# Substitutions in a minibinder against Ezakiella dephospho-CoA kinase

The target is dephospho-CoA kinase from Ezakiella, or possibly one domain of it. This enzyme catalyzes the last step of coenzyme A synthesis.

Target sequence: MKPKKIVITGKIGSGKSSFINILKDKGQFELRSADDDAKEIISNNINEIQEITNRICGEGINYREVFFKNKELKREIEDLVYHKLYNFYASIESDKDIFFEIPLYFESIEIANKCGFIPDEVIYINVNKDIRYKRLKDSRKMTDQDIIDRDKYFVSDEFARENAHTIIDNNESLERFQERIIEYLDKKYKILN

Starting binder, 63 residues: NEPFPSFLSIDGLIYALFYGLLESDLSDEQIRRIFENAREFLGPADARELDRAFEEVMEARRR

Folding the sequences together gives this model.
Amino acid sequence: MKPKKIVITGKIGSGKSSFINILKDKGQFELRSADDDAKEIISNNINEIQEITNRICGEGINYREVFFKNKELKREIEDLVYHKLYNFYASIESDKDIFFEIPLYFESIEIANKCGFIPDEVIYINVNKDIRYKRLKDSRKMTDQDIIDRDKYFVSDEFARENAHTIIDNNESLERFQERIIEYLDKKYKILN
Amino acid sequence: NEPFPSFLSIDGLIYALFYGLLESDLSDEQIRRIFENAREFLGPADARELDRAFEEVMEARRR
């Protein structure tokens, strides 16, 4: 009856893009990418970001030059972006169910809650560490250390599985993963042809 | 910072930080400096993605 807001989350290499592609093919859902929406937020808030940069790093210094160097600046810009992101997501009205791809949802959930973004469902894409590492090494030429460095930012699989509403495993073939996604959609949503 | 998230994913971060550089009024030297500064703080896989983005921007601007 009322359109739902659904979060898809999972670690790097878990298969979120495959899920999003199936949703695109159905054509009946609104899709949001947190990465893409963050880009728009930064683009629309350059003056505020530059003001923060001036305060922390000195007048006239472009935030792009110092973002990776200054931990306080990075934190402040990220905080601004997450607050604007979740305020936006909480305010969206749609006549369609909306799927939000948010890789770091559990890691940012306190901001989401403060902004009033309370999704109807959180889907965790669950993949064993060894399988995910192999996929990332094969597809992106990442080293073990590259993946370890990025994994530091994610909650544990155990925490995510205990706190997600739905868990979809991606430990087998791509075809089996796609079948699980279709089964989930058929069970939970009226798929219109 | 840890466990509080950094920007969502490195691909998204690269796009968000460097969006609009093609049409900017920054000099080629300023753009190069921005990419070099960022590169110093990235691991090998992320640096490769950044280097690819840099090459695309500079190639487009040579026209």

The site is largely helical, with target Ile42, Tyr63, Phe67, Phe68 and Tyr82 lying among charged residues such as Asp35, Arg64, Glu78 and Arg150. The binder meets it with an N-terminal loop and three helices.

All structures and changes in binding here are computed predictions, not measurements. Substitutions are always in the binder, and each mutant is compared with its parent, the best design up to that point.

## 1. Binder positions 3 and 11

With asparagine in place of Pro3 and tryptophan in place of Asp11, the predicted outcome for target engagement is a loss. In the parent, loop residue Pro3 grazes target Tyr153, and Asp11 in helix 1 has no steady partner. The mutant cannot be placed reliably, so contacts do not explain the loss. The starting design stays.

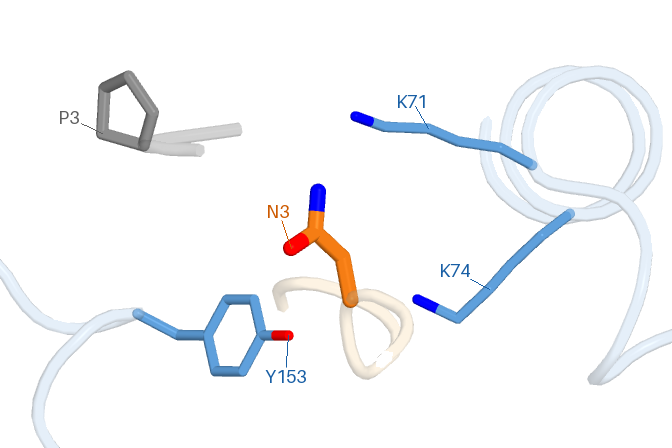
Asparagine in place of Pro3, laid onto the parent's pose near target Lys71, Lys74 and Tyr153, with the old side chain gray, the new one orange and target residues blue. Throughout, dashed lines are the polar contacts of just the one model drawn; a bond that most other predictions lack is treated as absent in the text.

## 2. Binder positions 8, 9, 13 and 41

After arginine in place of Leu8, glutamate in place of Ser9, histidine in place of Leu13 and tyrosine in place of Phe41, predicted affinity is reduced. In the parent, Ser9 hydrogen-bonds to target Asp35, while Leu8, Leu13 and Phe41 rest on target Tyr82, Phe67 and Phe68, respectively. The mutant's pose is uncertain. Glutamate could repel Asp35, and the other changes make nonpolar contacts more polar, but no cause is isolated.

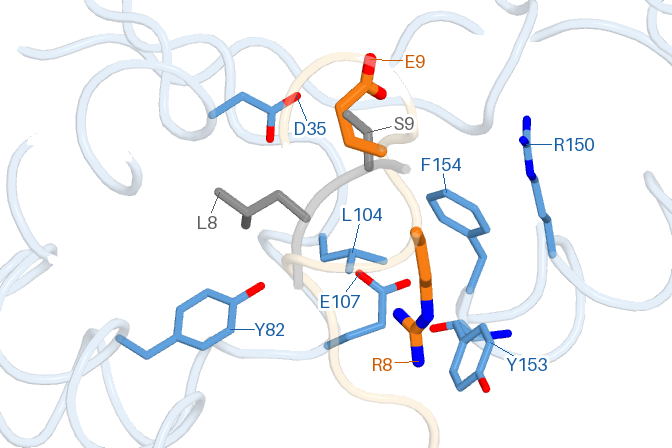
Arginine and glutamate in place of Leu8 and Ser9, laid onto the parent's pose near target Asp35, Tyr82 and Arg150.

## 3. Binder position 38

For the mutant with isoleucine in place of Ala38, modelled binding is a loss relative to the parent. This helix 2 alanine sits against target Phe68. No dependable pose emerges with isoleucine, whose branched side chain may need more room than the contact offers.

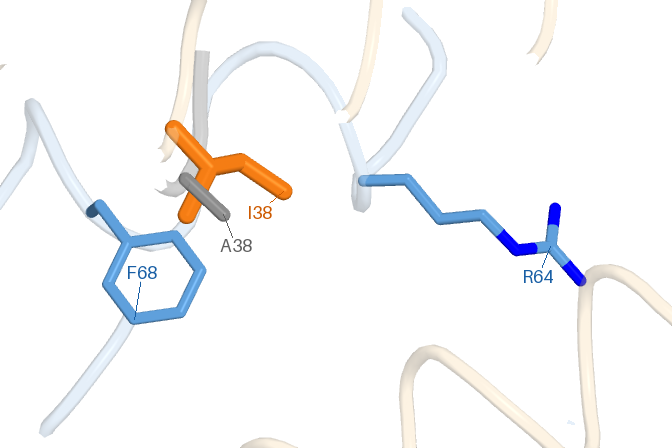
Isoleucine in place of binder Ala38, with target Arg64 and Phe68.

## 4. Binder positions 33 and 41

With asparagine in place of Arg33 and leucine in place of Phe41, predicted binding suffers. Both are in helix 2, where Arg33 has no lasting target contact and Phe41 lies against target Phe68 and Lys69. Leucine may cover that surface less well than a ring, though the pose is unresolved and the substitutions cannot be separated.

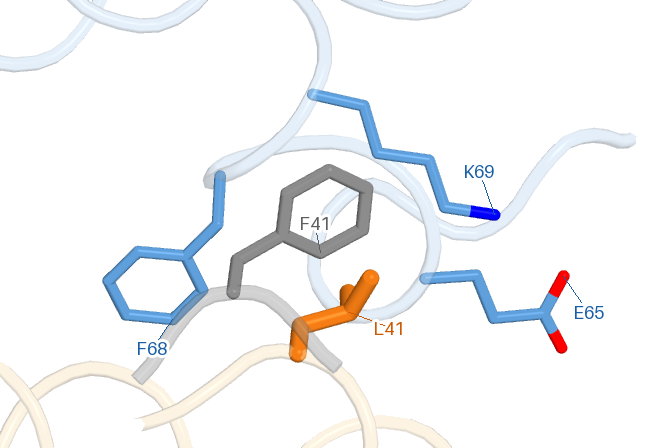
Leucine in place of Phe41, with target Glu65, Phe68 and Lys69.

## 5. Binder positions 1, 5, 13 and 38

Tryptophan in place of Asn1, asparagine in place of Pro5, methionine in place of Leu13 and tryptophan in place of Ala38 give a predicted loss of engagement. In the parent, Asn1 has no steady partner, Pro5 brushes target Glu78, and Leu13 and Ala38 meet target Phe67 and Phe68. The mutant has no trustworthy pose. Crowding at position 38 would agree with mutant 3, but any of these changes could contribute.

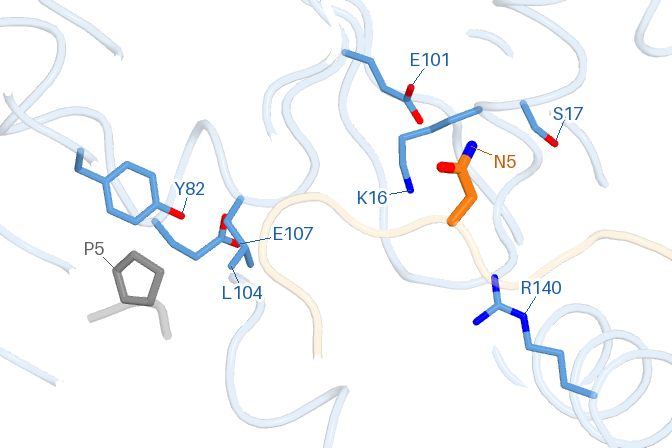
Asparagine in place of Pro5, laid onto the parent's pose near target Tyr82, Leu104 and Glu107.

## 6. Binder positions 5, 11, 12 and 41

After tyrosine in place of Pro5, valine in place of Asp11, histidine in place of Gly12 and tryptophan in place of Phe41, computed affinity is reduced. Of the old residues, only Phe41 makes substantial contact, while Gly12 just reaches target Asp35. The mutant's placement is unreliable, leaving the loss unexplained. Tyrosine, leucine and tryptophan at position 41 have each appeared in weaker predictions, always alongside other changes.

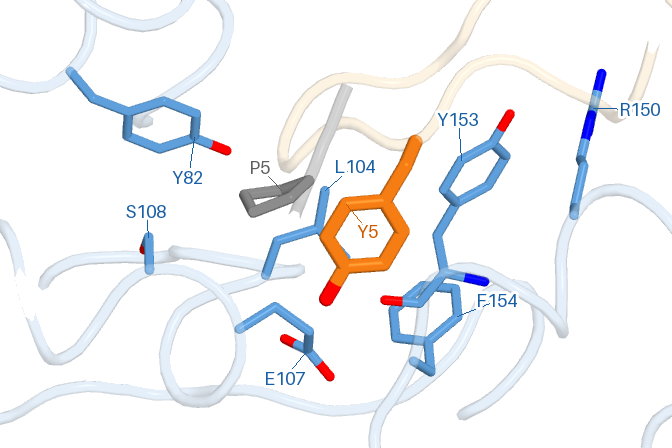
Tyrosine in place of Pro5, laid onto the parent's pose near target Tyr82, Tyr153 and Phe154.

## 7. Binder position 7

For leucine in place of Phe7, the modelled result is a gain in binding over the parent. In the N-terminal loop, Phe7 contacts target Glu78 through packing and a backbone hydrogen bond. Leucine keeps both, adds a backbone hydrogen bond to target Tyr82, and packs against Tyr82 and Ser108. The smaller side chain may let the loop settle closer.

Elsewhere, binder Asp11 gains a salt bridge to target Arg150, and binder Tyr15 and Ala16 reach target Asp36 and Ala38. Binder Ala38 leaves target Phe68. Leu7 is carried forward.

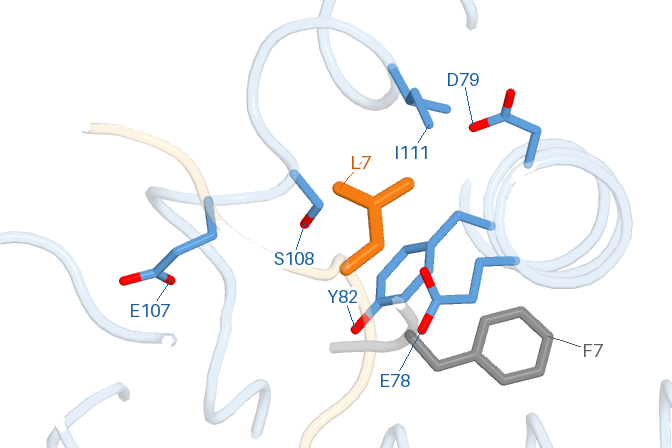
Leucine in place of Phe7, with the old binder laid onto the new pose beside target Glu78, Tyr82 and Ser108.

## 8. Binder position 17

With glutamate in place of Leu17, predicted binding suffers. This helix 1 leucine nestles against target Tyr63, Phe67 and Phe68 and makes a backbone hydrogen bond to Arg64. The mutant has no convincing pose. Burying a carboxylate among aromatic rings is probably costly, so Leu17 stays.

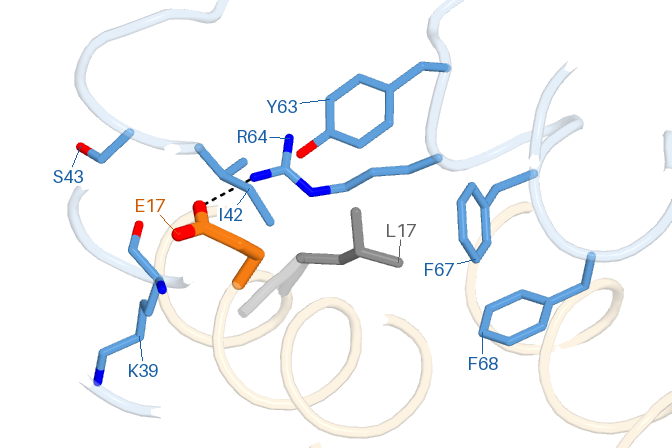
Glutamate in place of Leu17, with target Tyr63, Arg64, Phe67 and Phe68.

## 9. Binder position 38

The predicted outcome of tyrosine in place of Ala38 is a large loss of engagement. In this parent, the alanine only skims target Arg64 and Glu65, and the mutant cannot be positioned with confidence. Together with isoleucine and tryptophan, this suggests that the position lacks room for bulk, even when its contacts are light.

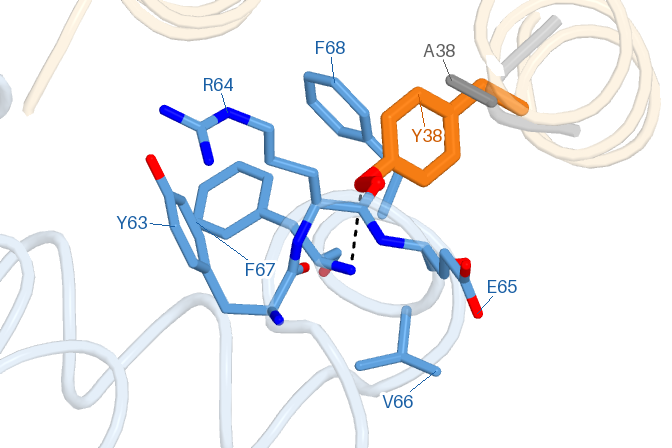
Tyrosine in place of binder Ala38, with target Arg64, Glu65 and Phe68.

## 10. Binder positions 8 and 12

After phenylalanine in place of Leu8 and valine in place of Gly12, predicted affinity is improved. Leu8 packs only on target Tyr82, whereas phenylalanine also reaches Phe67, Ile77, Glu78 and Val81, a mostly nonpolar pocket well suited to a ring. Gly12 hardly meets target Asp35, whereas valine rests on target Asp35, Ala38 and Lys39.

The pose shifts. Binder Leu7, Tyr15 and Ala16 gain target Glu107, Ser43 and Ile42, respectively. Binder Ile10 leaves target Phe68 and Arg150, and binder Asp11 loses a salt bridge to target Arg140. Fuller packing plausibly outweighs these losses, though neither substitution can be credited alone. Both are kept.

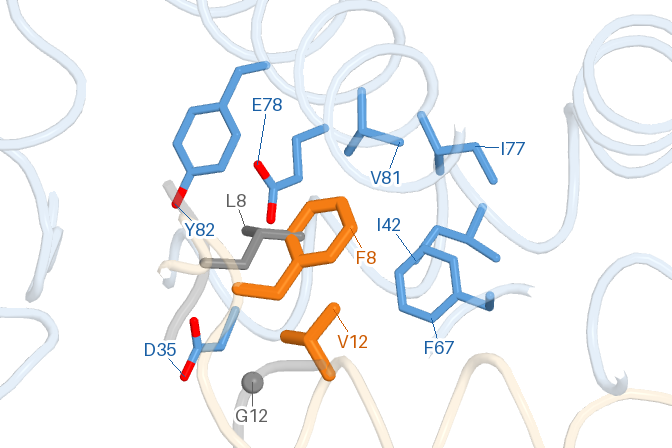
Phenylalanine and valine in place of Leu8 and Gly12, with target Asp35, Phe67, Ile77, Val81 and Tyr82.

## 11. Binder position 16

For leucine in place of Ala16, modelled binding shows a gain over the parent. The helix 1 alanine touches target Ile42 and makes a backbone hydrogen bond to Tyr63. Leucine preserves both and extends to pack on target Tyr63 and Phe67, apparently filling nonpolar space that a methyl group leaves empty. Binder Pro3 and Tyr15 also pick up target Asp149 and Ile42. Leu16 joins the parent.

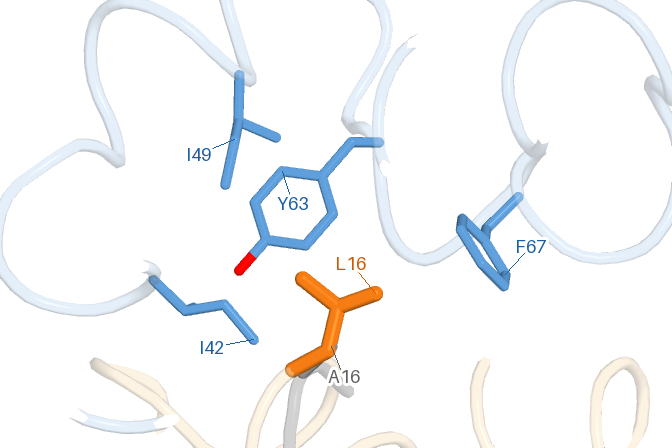
Leucine in place of Ala16, with target Ile42, Ile49, Tyr63 and Phe67.

## 12. Binder position 8

With arginine in place of Phe8, predicted binding suffers badly. Arginine abandons the pocket around target Phe67, Ile77 and Val81 and lies against Leu104 and Tyr153 instead. The loop's contacts change too: binder Pro3 and Phe4 leave target Asp149 and Phe68, and binder Pro5 trades its backbone hydrogen bond to target Lys74 for packing on Tyr82. The pocket seems to need a nonpolar occupant, consistent with mutant 2. Phe8 stays.

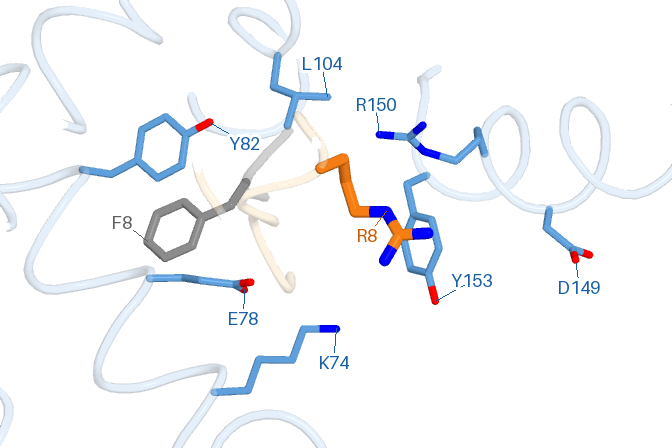
Arginine in place of Phe8, with target Glu78, Tyr82, Leu104 and Tyr153.

## 13. Binder position 5

The computed outcome of histidine in place of Pro5 is an improvement in engagement. Both residues make a backbone hydrogen bond to target Lys74 and lie against Tyr153, so the contacts do not account for the gain. His5 is carried forward.

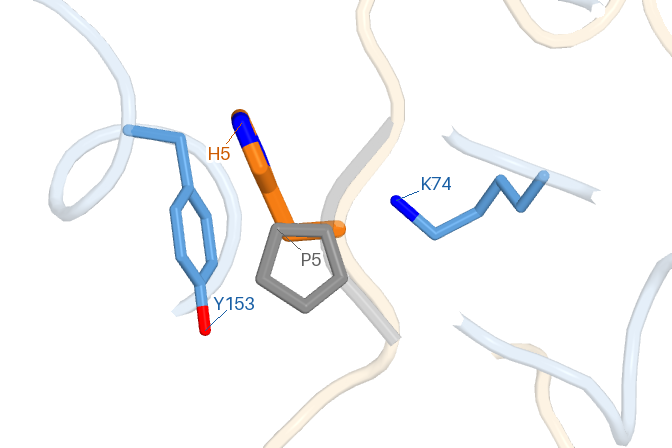
Histidine in place of Pro5, with target Lys74 and Tyr153.

## 14. Binder positions 15, 21, 47 and 58

After histidine in place of Tyr15, isoleucine in place of Leu21, glutamine in place of Ala47 and leucine in place of Met58, predicted affinity is improved. Tyr15 in helix 1 packs on target Lys39, Ile42 and Ser43. Histidine still packs on Lys39 and Ile42, and it hydrogen-bonds to Ser43 and the Lys39 backbone, which suits this partly polar surface.

Binder Ile21 keeps leucine's contact with target Arg64, and binder Leu26 gains target Asn62. Positions 47 and 58 in helix 3 have no steady contact before or after. The histidine is a plausible contributor but is not tested alone. All four substitutions are kept.

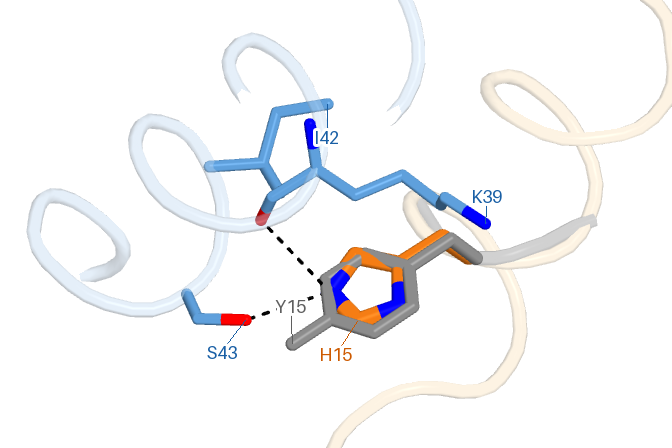
Histidine in place of Tyr15, with target Lys39, Ile42 and Ser43.

## 15. Binder positions 20 and 37

For tryptophan in place of Gly20 and aspartate in place of Asn37, the modelled result is a large loss of binding relative to the parent. Loop residue Gly20 scarcely reaches target Arg64, while tryptophan covers Tyr63, Arg64 and Phe67. Aspartate adds a salt bridge to asparagine's packing on target Lys69, and binder Leu7 gains target Glu107.

However, binder Leu13 leaves target Phe68, and binder Leu16 loses both its packing and its hydrogen bond with target Tyr63. The tryptophan may displace helix 1 from the aromatic patch, although the pair is not separated. Neither is kept.

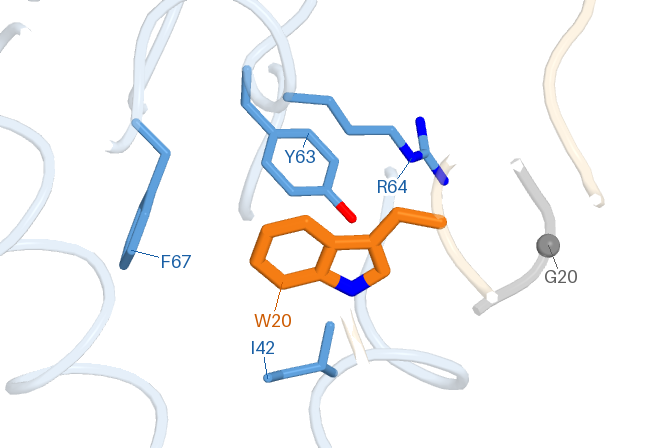
Tryptophan in place of Gly20, with the old binder laid onto the new pose beside target Tyr63, Arg64 and Phe67.

## 16. Binder position 46

With glutamine in place of Asp46, predicted binding is essentially unaffected. The helix 3 aspartate forms a salt bridge with target Arg150, while glutamine simply packs against it. The charge pair seems to add little beyond that packing. The parent retains Asp46.

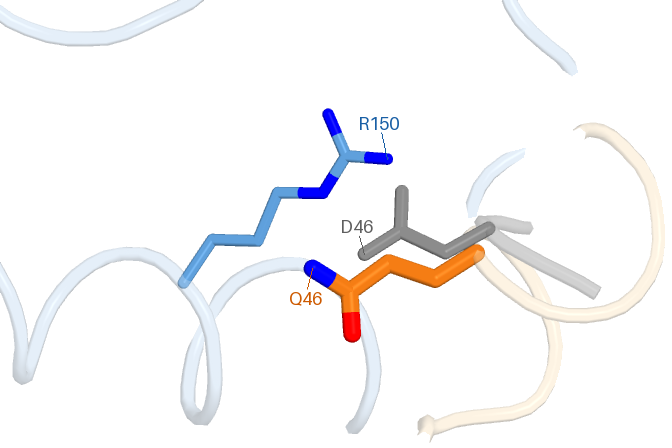
Glutamine in place of Asp46, with target Arg150.

## 17. Binder position 17

The predicted outcome of proline in place of Leu17 is a large loss of engagement. Proline keeps the backbone hydrogen bond to target Arg64 and the contact with Phe68, but no longer packs on Arg64. Binder Ile21 and Leu26 also leave target Arg64 and Asn62.

New contacts from binder Leu7, Asp11 and Asn37 to target Glu107, Lys39 and Glu65 do not compensate. Proline may distort helix 1, and like glutamate it lacks leucine's long nonpolar side chain. Leu17 stays.

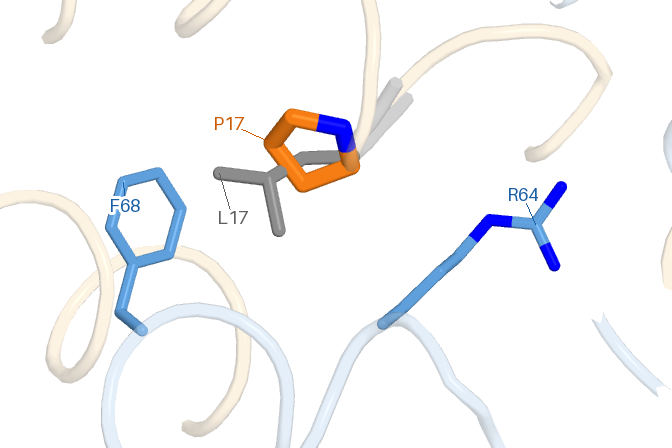
Proline in place of Leu17, with target Arg64 and Phe68.

## 18. Binder position 21

After glutamate in place of Ile21, computed affinity is reduced. Glutamate keeps this loop position against target Arg64 and adds a salt bridge, but binder Leu26 loses target Asn62. A nonpolar residue, whether leucine or isoleucine, may support the loop better than a charge does. Ile21 stays.

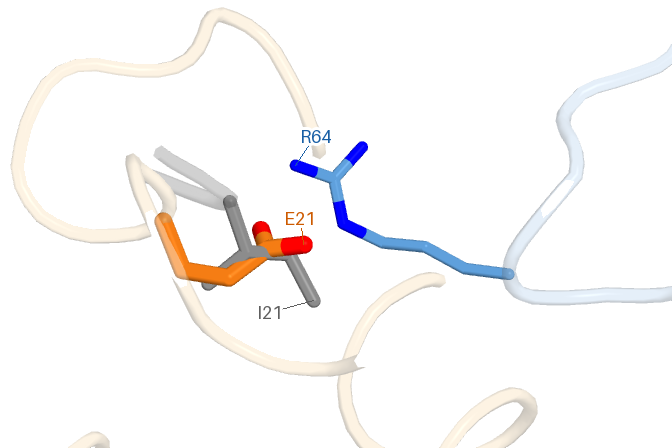
Glutamate in place of Ile21, with target Arg64.

## What the target wants from a binder

The best design is mutant 14, with a confidently modelled interface and far better predicted binding than the start. Its substituted residues are His5, Leu7, Phe8, Val12, His15, Leu16, Ile21, Gln47 and Leu58.

Final binder: NEPFHSLFSIDVLIHLLFYGILESDLSDEQIRRIFENAREFLGPADQRELDRAFEEVLEARRR

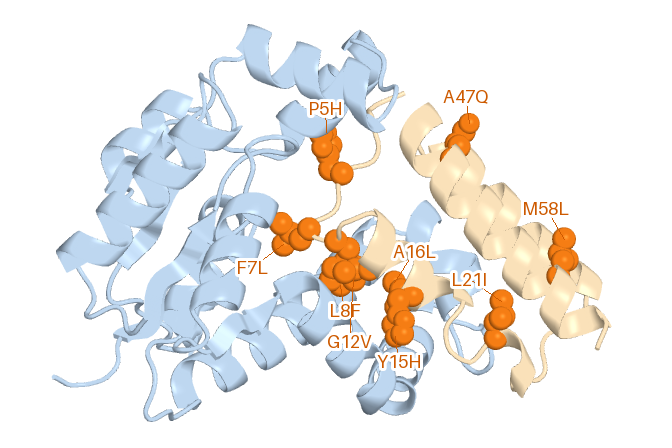
The final complex, with the target pale blue, the binder pale orange and side chains that differ from the start as orange spheres.

The predictions favor a nonpolar core supplied by the N-terminal loop and helix 1. Binder position 8 suits an aromatic ring in the pocket of target Phe67, Ile77, Val81 and Tyr82. Leucines at binder positions 13, 16 and 17 cover target Ile42, Tyr63, Phe67 and Phe68, with binder Phe41 also on Phe68. Leucine is favored over phenylalanine at position 7, where the backbone bonds to target Glu78 and Tyr82.

Around this core, the favored design has valine at position 12, histidine at 5 and isoleucine at 21. Binder Ser9 and His15 supply hydrogen bonds to target Asp35 and Ser43. The support for positions 12, 15 and 21 comes largely from combined substitutions.

The predictions disfavor charge at binder positions 8, 17 and 21, proline at 17, bulk at 38, and tryptophan at 20 paired with aspartate at 37. Added salt bridges do not rescue mutants that lose packing, and the bridge at position 46 appears dispensable.